Client: The target is a HEPN domain-containing protein from Candidatus Nomurabacteria: MSNQELIKFWFNSSKKDWEVVAVLMRSKSYMHALFFSHLSLEKYLKGMIVSNGGESPISHDLLLLAKRAKINLTDEHAKLLYEVNAFNIKARYDDYKNSFYKKATSEFTKKYISKINKFIIWLKKQ

The starting nanobody, numbered sequentially along its chain, is: EVQLVESGGGLVQAGGSLRLSCVASGINIENGALAWYRQPPGNERDWVATIFGKDTLYADSVKGRFTVSRDNAKNTLYLQMNSLEPEDTATYYCWDYDRDIWGQGTLVTVSS

The predicted pose of the binder on its target:
């Protein structure tokens, strides 16, 4: 796969995963919508890393990925990425999942989906 | 030496069924997040289904017809596809989220 094809793959895969968020929101699968929002953002950052000539690390840590993509995060963005990192872990592990399911209300989920979407729009301007 | 290998694809008549397998080697898929994606001819790769611990999620287009499952003893992910339609024609890929590893795909062709 050429470098340009790999870049397109990451960005298109990110876009497709963001479309899944909408499906999960309509079905009220809020915990999983948050997981896919993390996944979409992760893939977008990996696309940015490859666009800059880097190699995408095997990592789900959004703060690490943003650093490798050479993004100058605001304090607000760094806090957001720290919070969103937990959606990957909490949505997958049984020990945390029951309590996270209760926290992932419609209002909670819409709040973070909106913040992540705005962050992705900001990333596109960088 | 980590690999995902899909199998079970083939030619099937509309309304038929197929079961796809994805055998993992070099990793343990127990409790992981794994997914099936498909790439129709000339199109981009689309999400089909995800298994996530004990939870399963499905794209609207396959809900009620496809079932994803996992056999931890065999380290294998399955996709049971029923009531197949020509629109289901695609190369089906298995994906491991944690390691960002794709299989090479298995072709499913649904004829009318």
């Amino acid at each position: 796969m050429s470098n340009q094809e790999l870049i397109k793959f990451w960005f298109n895969s990110s876009k497709k995963d963001w479309e899944v968020v909408a499906v999960l929101m309509r079905s009220k699968s809020y915990m999983h919508a948050l997981f896919f929002s993390h996944l979409s953002l992760e893939k977008y950052l990996k696309g940015m890393i490859v666009s800059n000539g880097g190699e995408s690390p095997i990592s789900h840590d959004l703060l690490l990925l943003a650093k490798r993509a050479k993004i100058n995060l605001t304090d607000e963005h760094a806090k957001l990425l720290y919070e969103v990192n937990a959606f990957n872990i909490k949505a997958r592990y049984d020990d945390y999942k029951n309590s996270f399911y209760k926290k992932a209300t419609s209002e909670f989920t819409k709040k973070y989906i909106s913040k992540i979407n705005k962050f992705i729009i900001w990333l596109k301007k960088q | 030496e980590v690999q995902l290998v899909e199998s079970g694809g083939g030619l099937v008549q509309a309304g038929g069924s197929l079961r796809l397998s994805c055998v993992a080697s070099g990793i343990n898929i127990e409790n992981g997040a794994l997914a099936w994606y498909r790439q129709p001819p000339g199109n981009e790769r689309d999400w089909v289904a995800t298994i996530f611990g004990k939870d399963t999620l499905y794209a609207d287009s396959v809900k009620g017809r496809f079932t994803v499952s996992r056999d931890n003893a065999k380290n294998t992910l399955y996709l049971q596809m029923n009531s197949l339609e020509p629109e289901d024609t695609a190369t089906y890929y298995c994906w491991d989220y944690d390691r960002d590893i794709w299989g090479q795909g298995t072709l499913v062709t649904v004829s009318s």

Consultant: All the structures and effects that follow are predicted by models, and none has been tested experimentally.

Client: What does W95->V in the binder's CDR3 do?

Consultant: It is predicted to be damaging. W95 lies against target L39 and K43, and with valine no reliable binding arrangement emerges. The smaller side chain probably cannot cover that surface. The starting design remains the incumbent, the best so far, on which the next step builds.

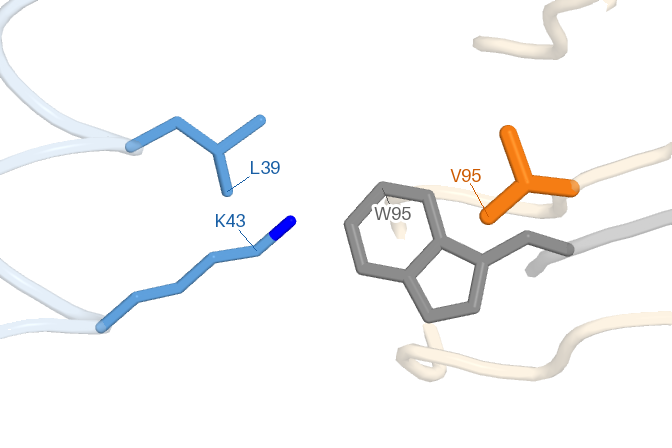
W95->V beside target L39 and K43, with the old side chain gray, the new one orange and target residues blue. Here and below, any dashes link polar atoms that lie close in one sampled model; some don't hold up in repeat predictions, and the text doesn't count them.

Client: And D55->W in CDR2?

Consultant: Computed binding goes down sharply. D55 rests against target H32, hydrogen-bonds to it and forms a salt bridge with target K97. Tryptophan replaces that charge with bulk, and the variant cannot be placed with confidence.

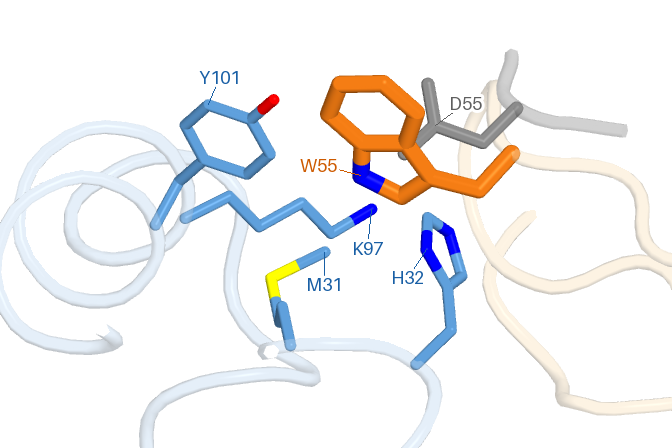
D55->W near target M31, H32, K97 and Y101.

Client: What about W95->F, Y97->E, R99->K and D100->V together?

Consultant: This step is predicted to be severely damaging. Binder Y97 sits against target F35 and L39 and hydrogen-bonds to E42, H60 and N88, while binder D100 pairs with target K46. Glutamate might repel E42, and valine cannot keep the salt bridge, but the variant's placement is uncertain and no single substitution can be blamed.

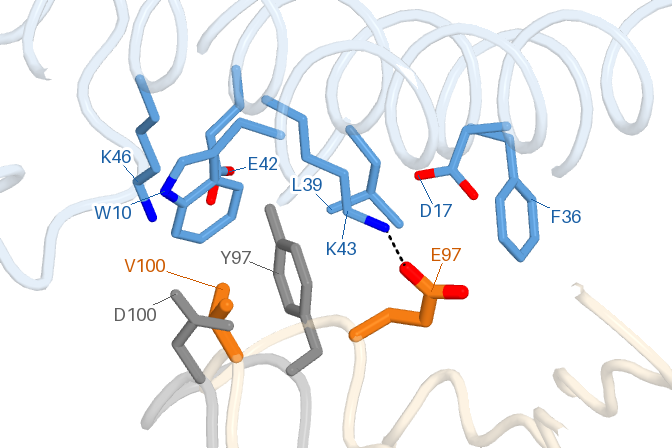
Y97->E and D100->V among target W10, L39, E42 and K46.

Client: How does D55->I fare?

Consultant: Computed binding drops steeply, leaving no dependable model of the complex. Isoleucine's side chain can reproduce neither the hydrogen bond to target H32 nor the charge pairing with K97, which may explain the loss.

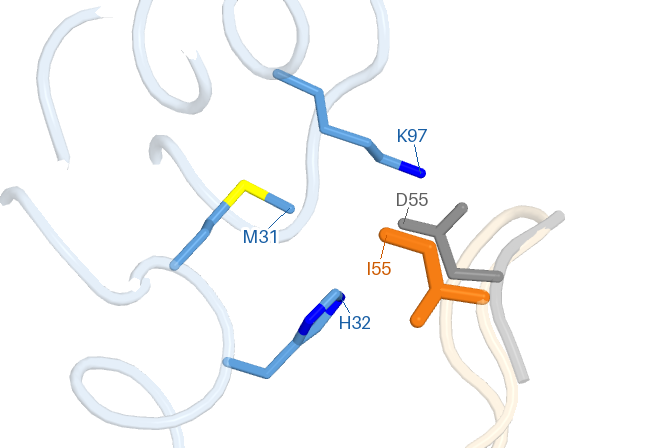
D55->I beside target M31, H32 and K97.

Client: Suppose F52->G, D55->E, Y97->K and D98->V are combined?

Consultant: The set is predicted to be highly damaging. Glycine removes the ring that meets target H32, F35, A91 and R92, and valine gives up binder D98's salt bridge with R92. The well-connected Y97 goes too. Position 55 keeps its charge, yet the binder finds no clear seat.

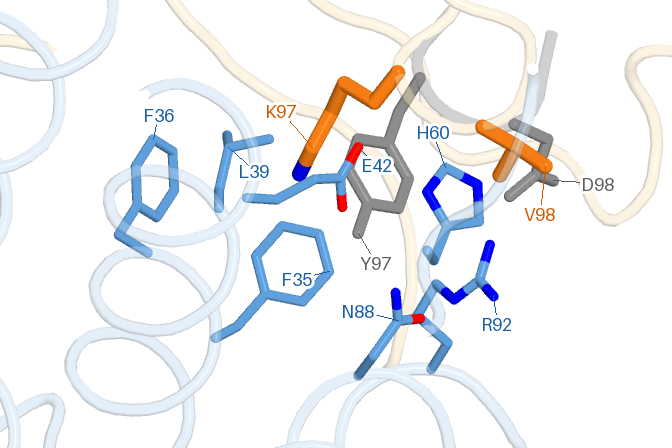
Y97->K and D98->V, overlaid on the earlier pose, with target F35, E42, H60 and R92.

Client: What happens with R99->W in CDR3?

Consultant: Computed binding goes up, and this variant becomes the incumbent. Arginine and tryptophan both merely graze target I58, so the contacts do not explain the gain.

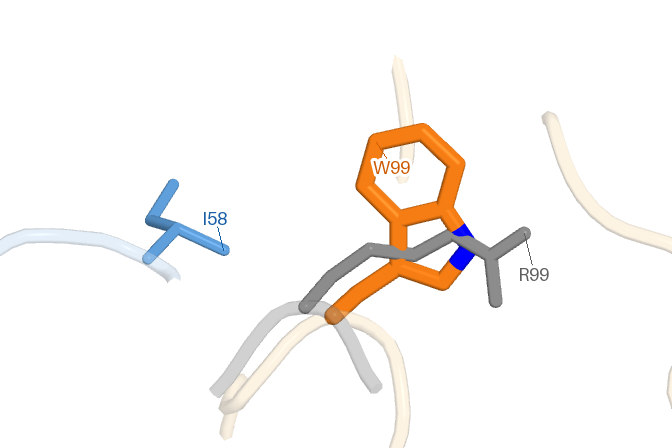
R99->W next to target I58.

Client: With W99 in place, what does D55->L do?

Consultant: It is predicted to be strongly damaging. Leucine resembles aspartate in shape but cannot make its polar links to target H32 and K97. No trustworthy arrangement results, suggesting that the current binding mode relies on those links.

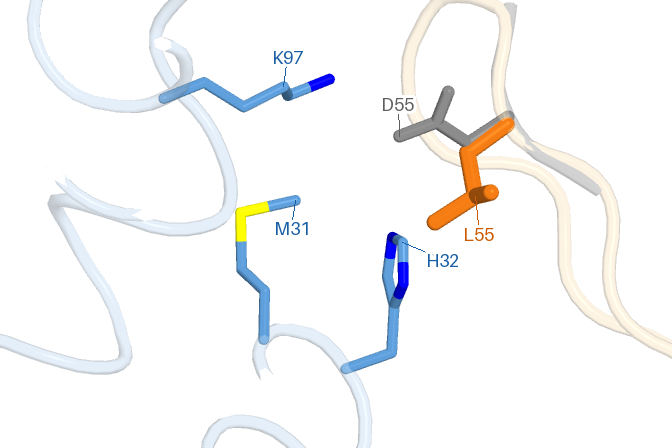
D55->L, overlaid on the earlier pose, near target M31, H32 and K97.

Client: And D55->Q?

Consultant: Computed binding falls a long way, and the binder's position becomes uncertain. Glutamine could still hydrogen-bond to target H32, but it is longer than aspartate and has no charge for target K97. Polarity alone seems insufficient.

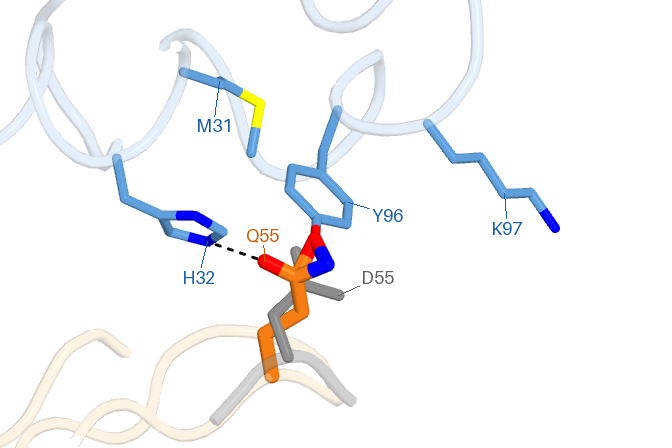
D55->Q with target M31, H32, Y96 and K97.

Client: What about Y97->H?

Consultant: That substitution is predicted to be very damaging. In the incumbent, tyrosine contacts target F35, L39 and R92 and hydrogen-bonds to E42, H60 and N88. Histidine yields no convincing complex, perhaps because its shorter side chain cannot span both the hydrophobic and the polar partners.

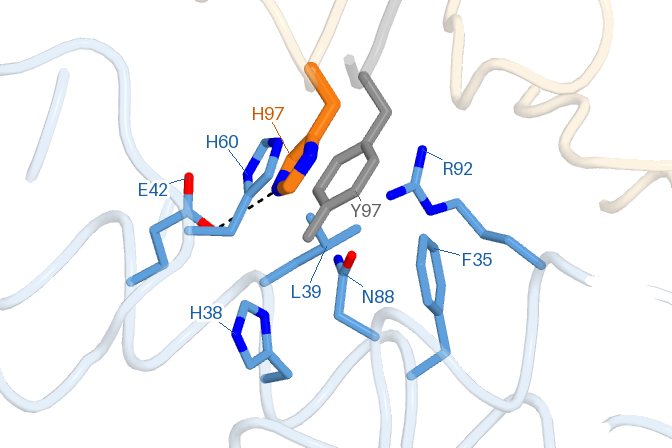
Y97->H among target F35, L39, E42, H60 and N88.

Client: How do A33->F, D55->L, Y97->R and D100->Q fare together?

Consultant: Computed binding goes up greatly, and all four enter the incumbent. The binder shifts on the target. In CDR1, A33 only brushes target R92, whereas F33 nestles against the hydrophobic target residues F35, F36 and L39. Binder L55 trades aspartate's polar links for packing against target H32 and F36.

Binder R97 still lies along target F35 and L39 and hydrogen-bonds to H60 and N88, but now makes a salt bridge with E42. Binder Q100 replaces the salt bridge to target K46 with a hydrogen bond and touches W10 and I58.

The framework adjusts too. Binder Y37 leaves target D17 for F9, binder E44 swaps packing on target N12 for a salt bridge with K8, binder R45 reaches target M1, and binder D46 loses target K16.

No substitution can take sole credit. Since D55->L alone is predicted to be strongly damaging, its value appears to depend on the accompanying changes and the new pose.

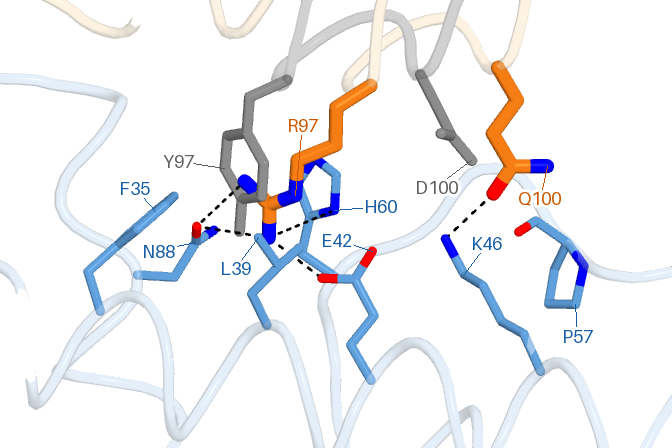
Y97->R and D100->Q with target F35, L39, E42, K46, H60 and N88.

Client: From there, what does F33->Y do?

Consultant: It is predicted to be severely damaging. Both rings contact target F35, F36 and L39, so the contacts offer no explanation. One possibility is the cost of burying a hydroxyl in a hydrophobic patch. F33 stays.

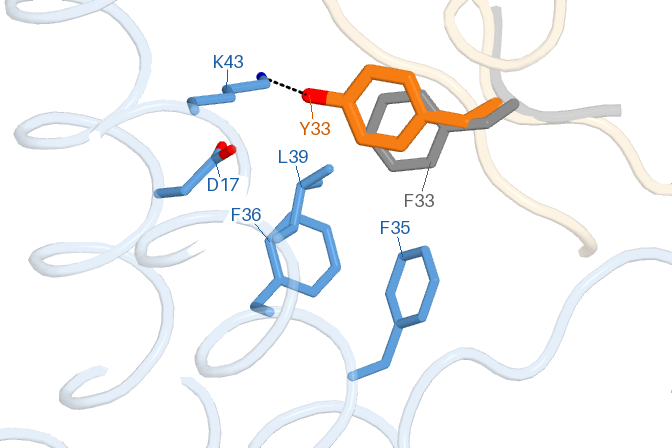
F33->Y against target F35, F36 and L39.

Client: And F52->L in CDR2?

Consultant: Computed binding goes down heavily. Phenylalanine spans target H32, F35 and I89, while leucine retains only F35. A broad, flat ring probably covers this surface better.

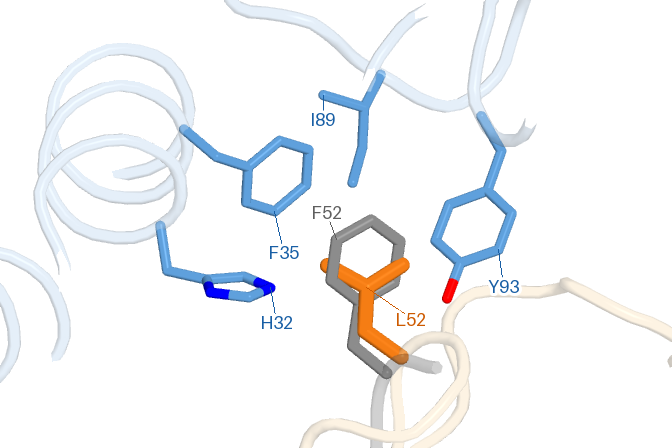
F52->L near target H32, F35, I89 and Y93.

Client: How about F52->Y?

Consultant: It is predicted to be damaging, though less so than leucine. Tyrosine keeps target H32 and F35, reaches K90 and A91, and hydrogen-bonds to the backbone of I89. Those additions may not repay the cost of stripping water from the hydroxyl, and F52 is retained.

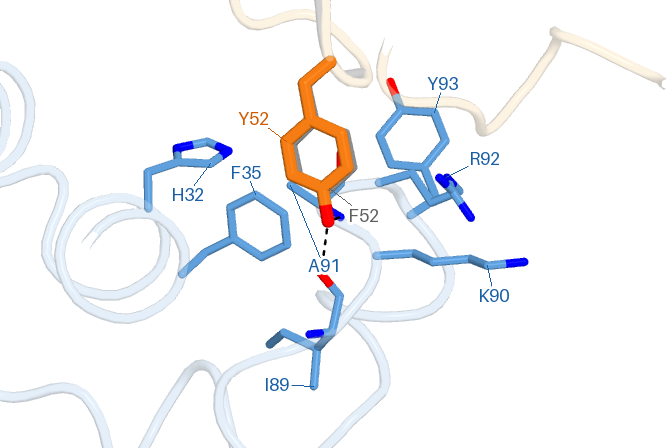
F52->Y with target H32, F35, I89, K90 and A91.

Client: What comes of L57->I, R97->K, D98->E and Q100->Y in one step?

Consultant: Computed binding plunges, with no well-defined complex. In the incumbent, L57 rests on target V20 and F36, D98 hydrogen-bonds to target H60, and Q100 to target K46. Lysine keeps position 97 positive but may not engage target E42, H60 and N88 at once as arginine does. The individual effects cannot be separated.

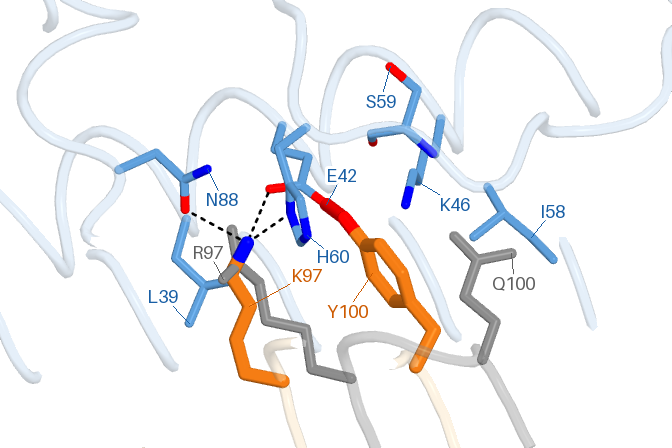
R97->K and Q100->Y near target E42, K46, I58, H60 and N88.

Client: And F52->P, L57->W, R97->P and D98->E?

Consultant: Together they are predicted to be highly damaging. The prolines remove the ring on target H32 and F35 and the salt bridge to target E42, and may distort their loops. Tryptophan might crowd target V20 and F36. Without a reliable placement, these remain guesses.

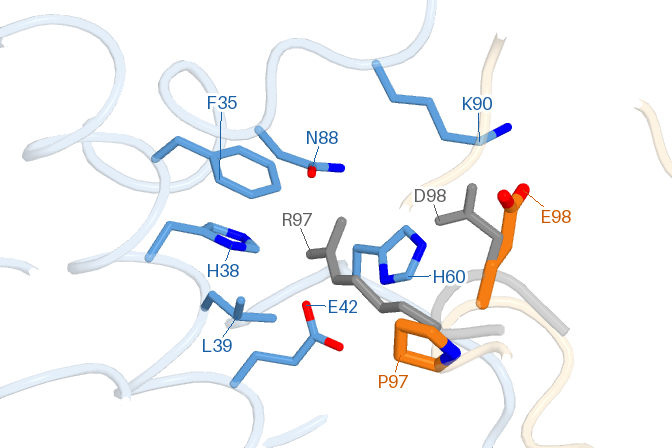
R97->P and D98->E, overlaid on the earlier pose, with target F35, E42, H60 and N88.

Client: What does L34->I in CDR1 do?

Consultant: It is predicted to be advantageous and joins the incumbent. Neither side chain touches the target consistently, but binder Y37 gains a hydrogen bond to target S13. The effect is probably indirect, perhaps through packing inside the nanobody.

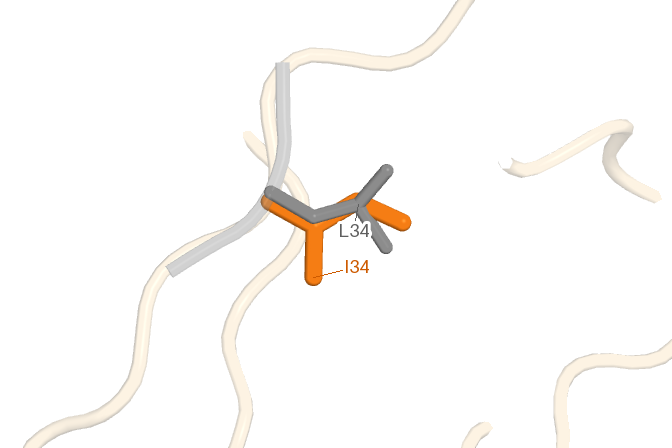
L34->I, with no target residue close enough to be drawn.

Client: What about L55->N, R97->W, D98->N and W99->L?

Consultant: Computed binding goes down sharply, so the incumbent stands. Asparagine offers less hydrophobic surface to target H32 and F36, and tryptophan cannot form a salt bridge with target E42. The binder's partners for target H60 and I58 also change. No dependable pose emerges to show which loss matters most.

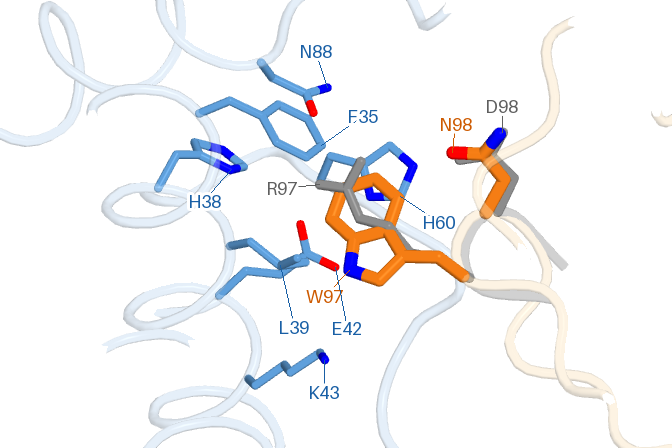
R97->W and D98->N, overlaid on the earlier pose, among target F35, L39, E42, H60 and N88.

Client: Which design is best overall?

Consultant: The one carrying A33->F, L34->I, D55->L, Y97->R, R99->W and D100->Q. Its computed binding is far above the start's, and its interface is confidently predicted: EVQLVESGGGLVQAGGSLRLSCVASGINIENGFIAWYRQPPGNERDWVATIFGKLTLYADSVKGRFTVSRDNAKNTLYLQMNSLEPEDTATYYCWDRDWQIWGQGTLVTVSS

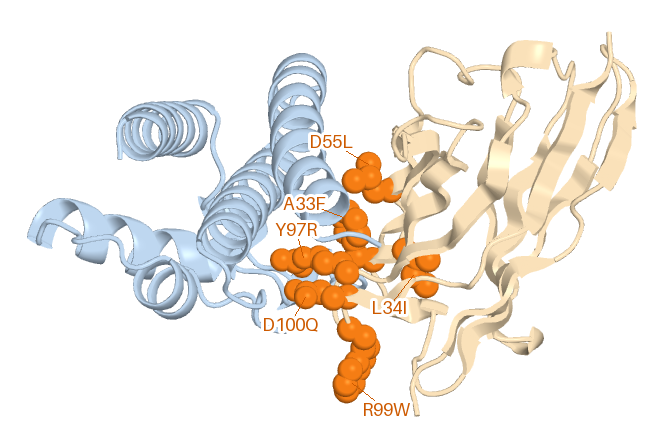
The final complex, with the target pale blue, the binder pale orange and side chains that differ from the start as orange spheres.

Client: So what does this target want from a binder?

Consultant: The predictions favor hydrophobic cover for the target's helical surface around H32, F35, F36 and L39, supplied by phenylalanines at binder positions 33 and 52 and leucines at 55 and 57. Beside it they favor polar partners: binder R97 for target E42, H60 and N88, binder D98 for target H60, binder Q100 for target K46, and binder E30 for target R92. The binder's aromatic Y37, W95 and W102 gather around target F9, while its I34 and W99 help with little or no direct contact.

They disfavor hydroxyls on the rings at binder positions 33 and 52, smaller aliphatic residues at 52 or 95, and histidine at 97. They also argue against replacing D55 on its own in the original pose, since leucine is favored there only in the company of F33, R97 and Q100.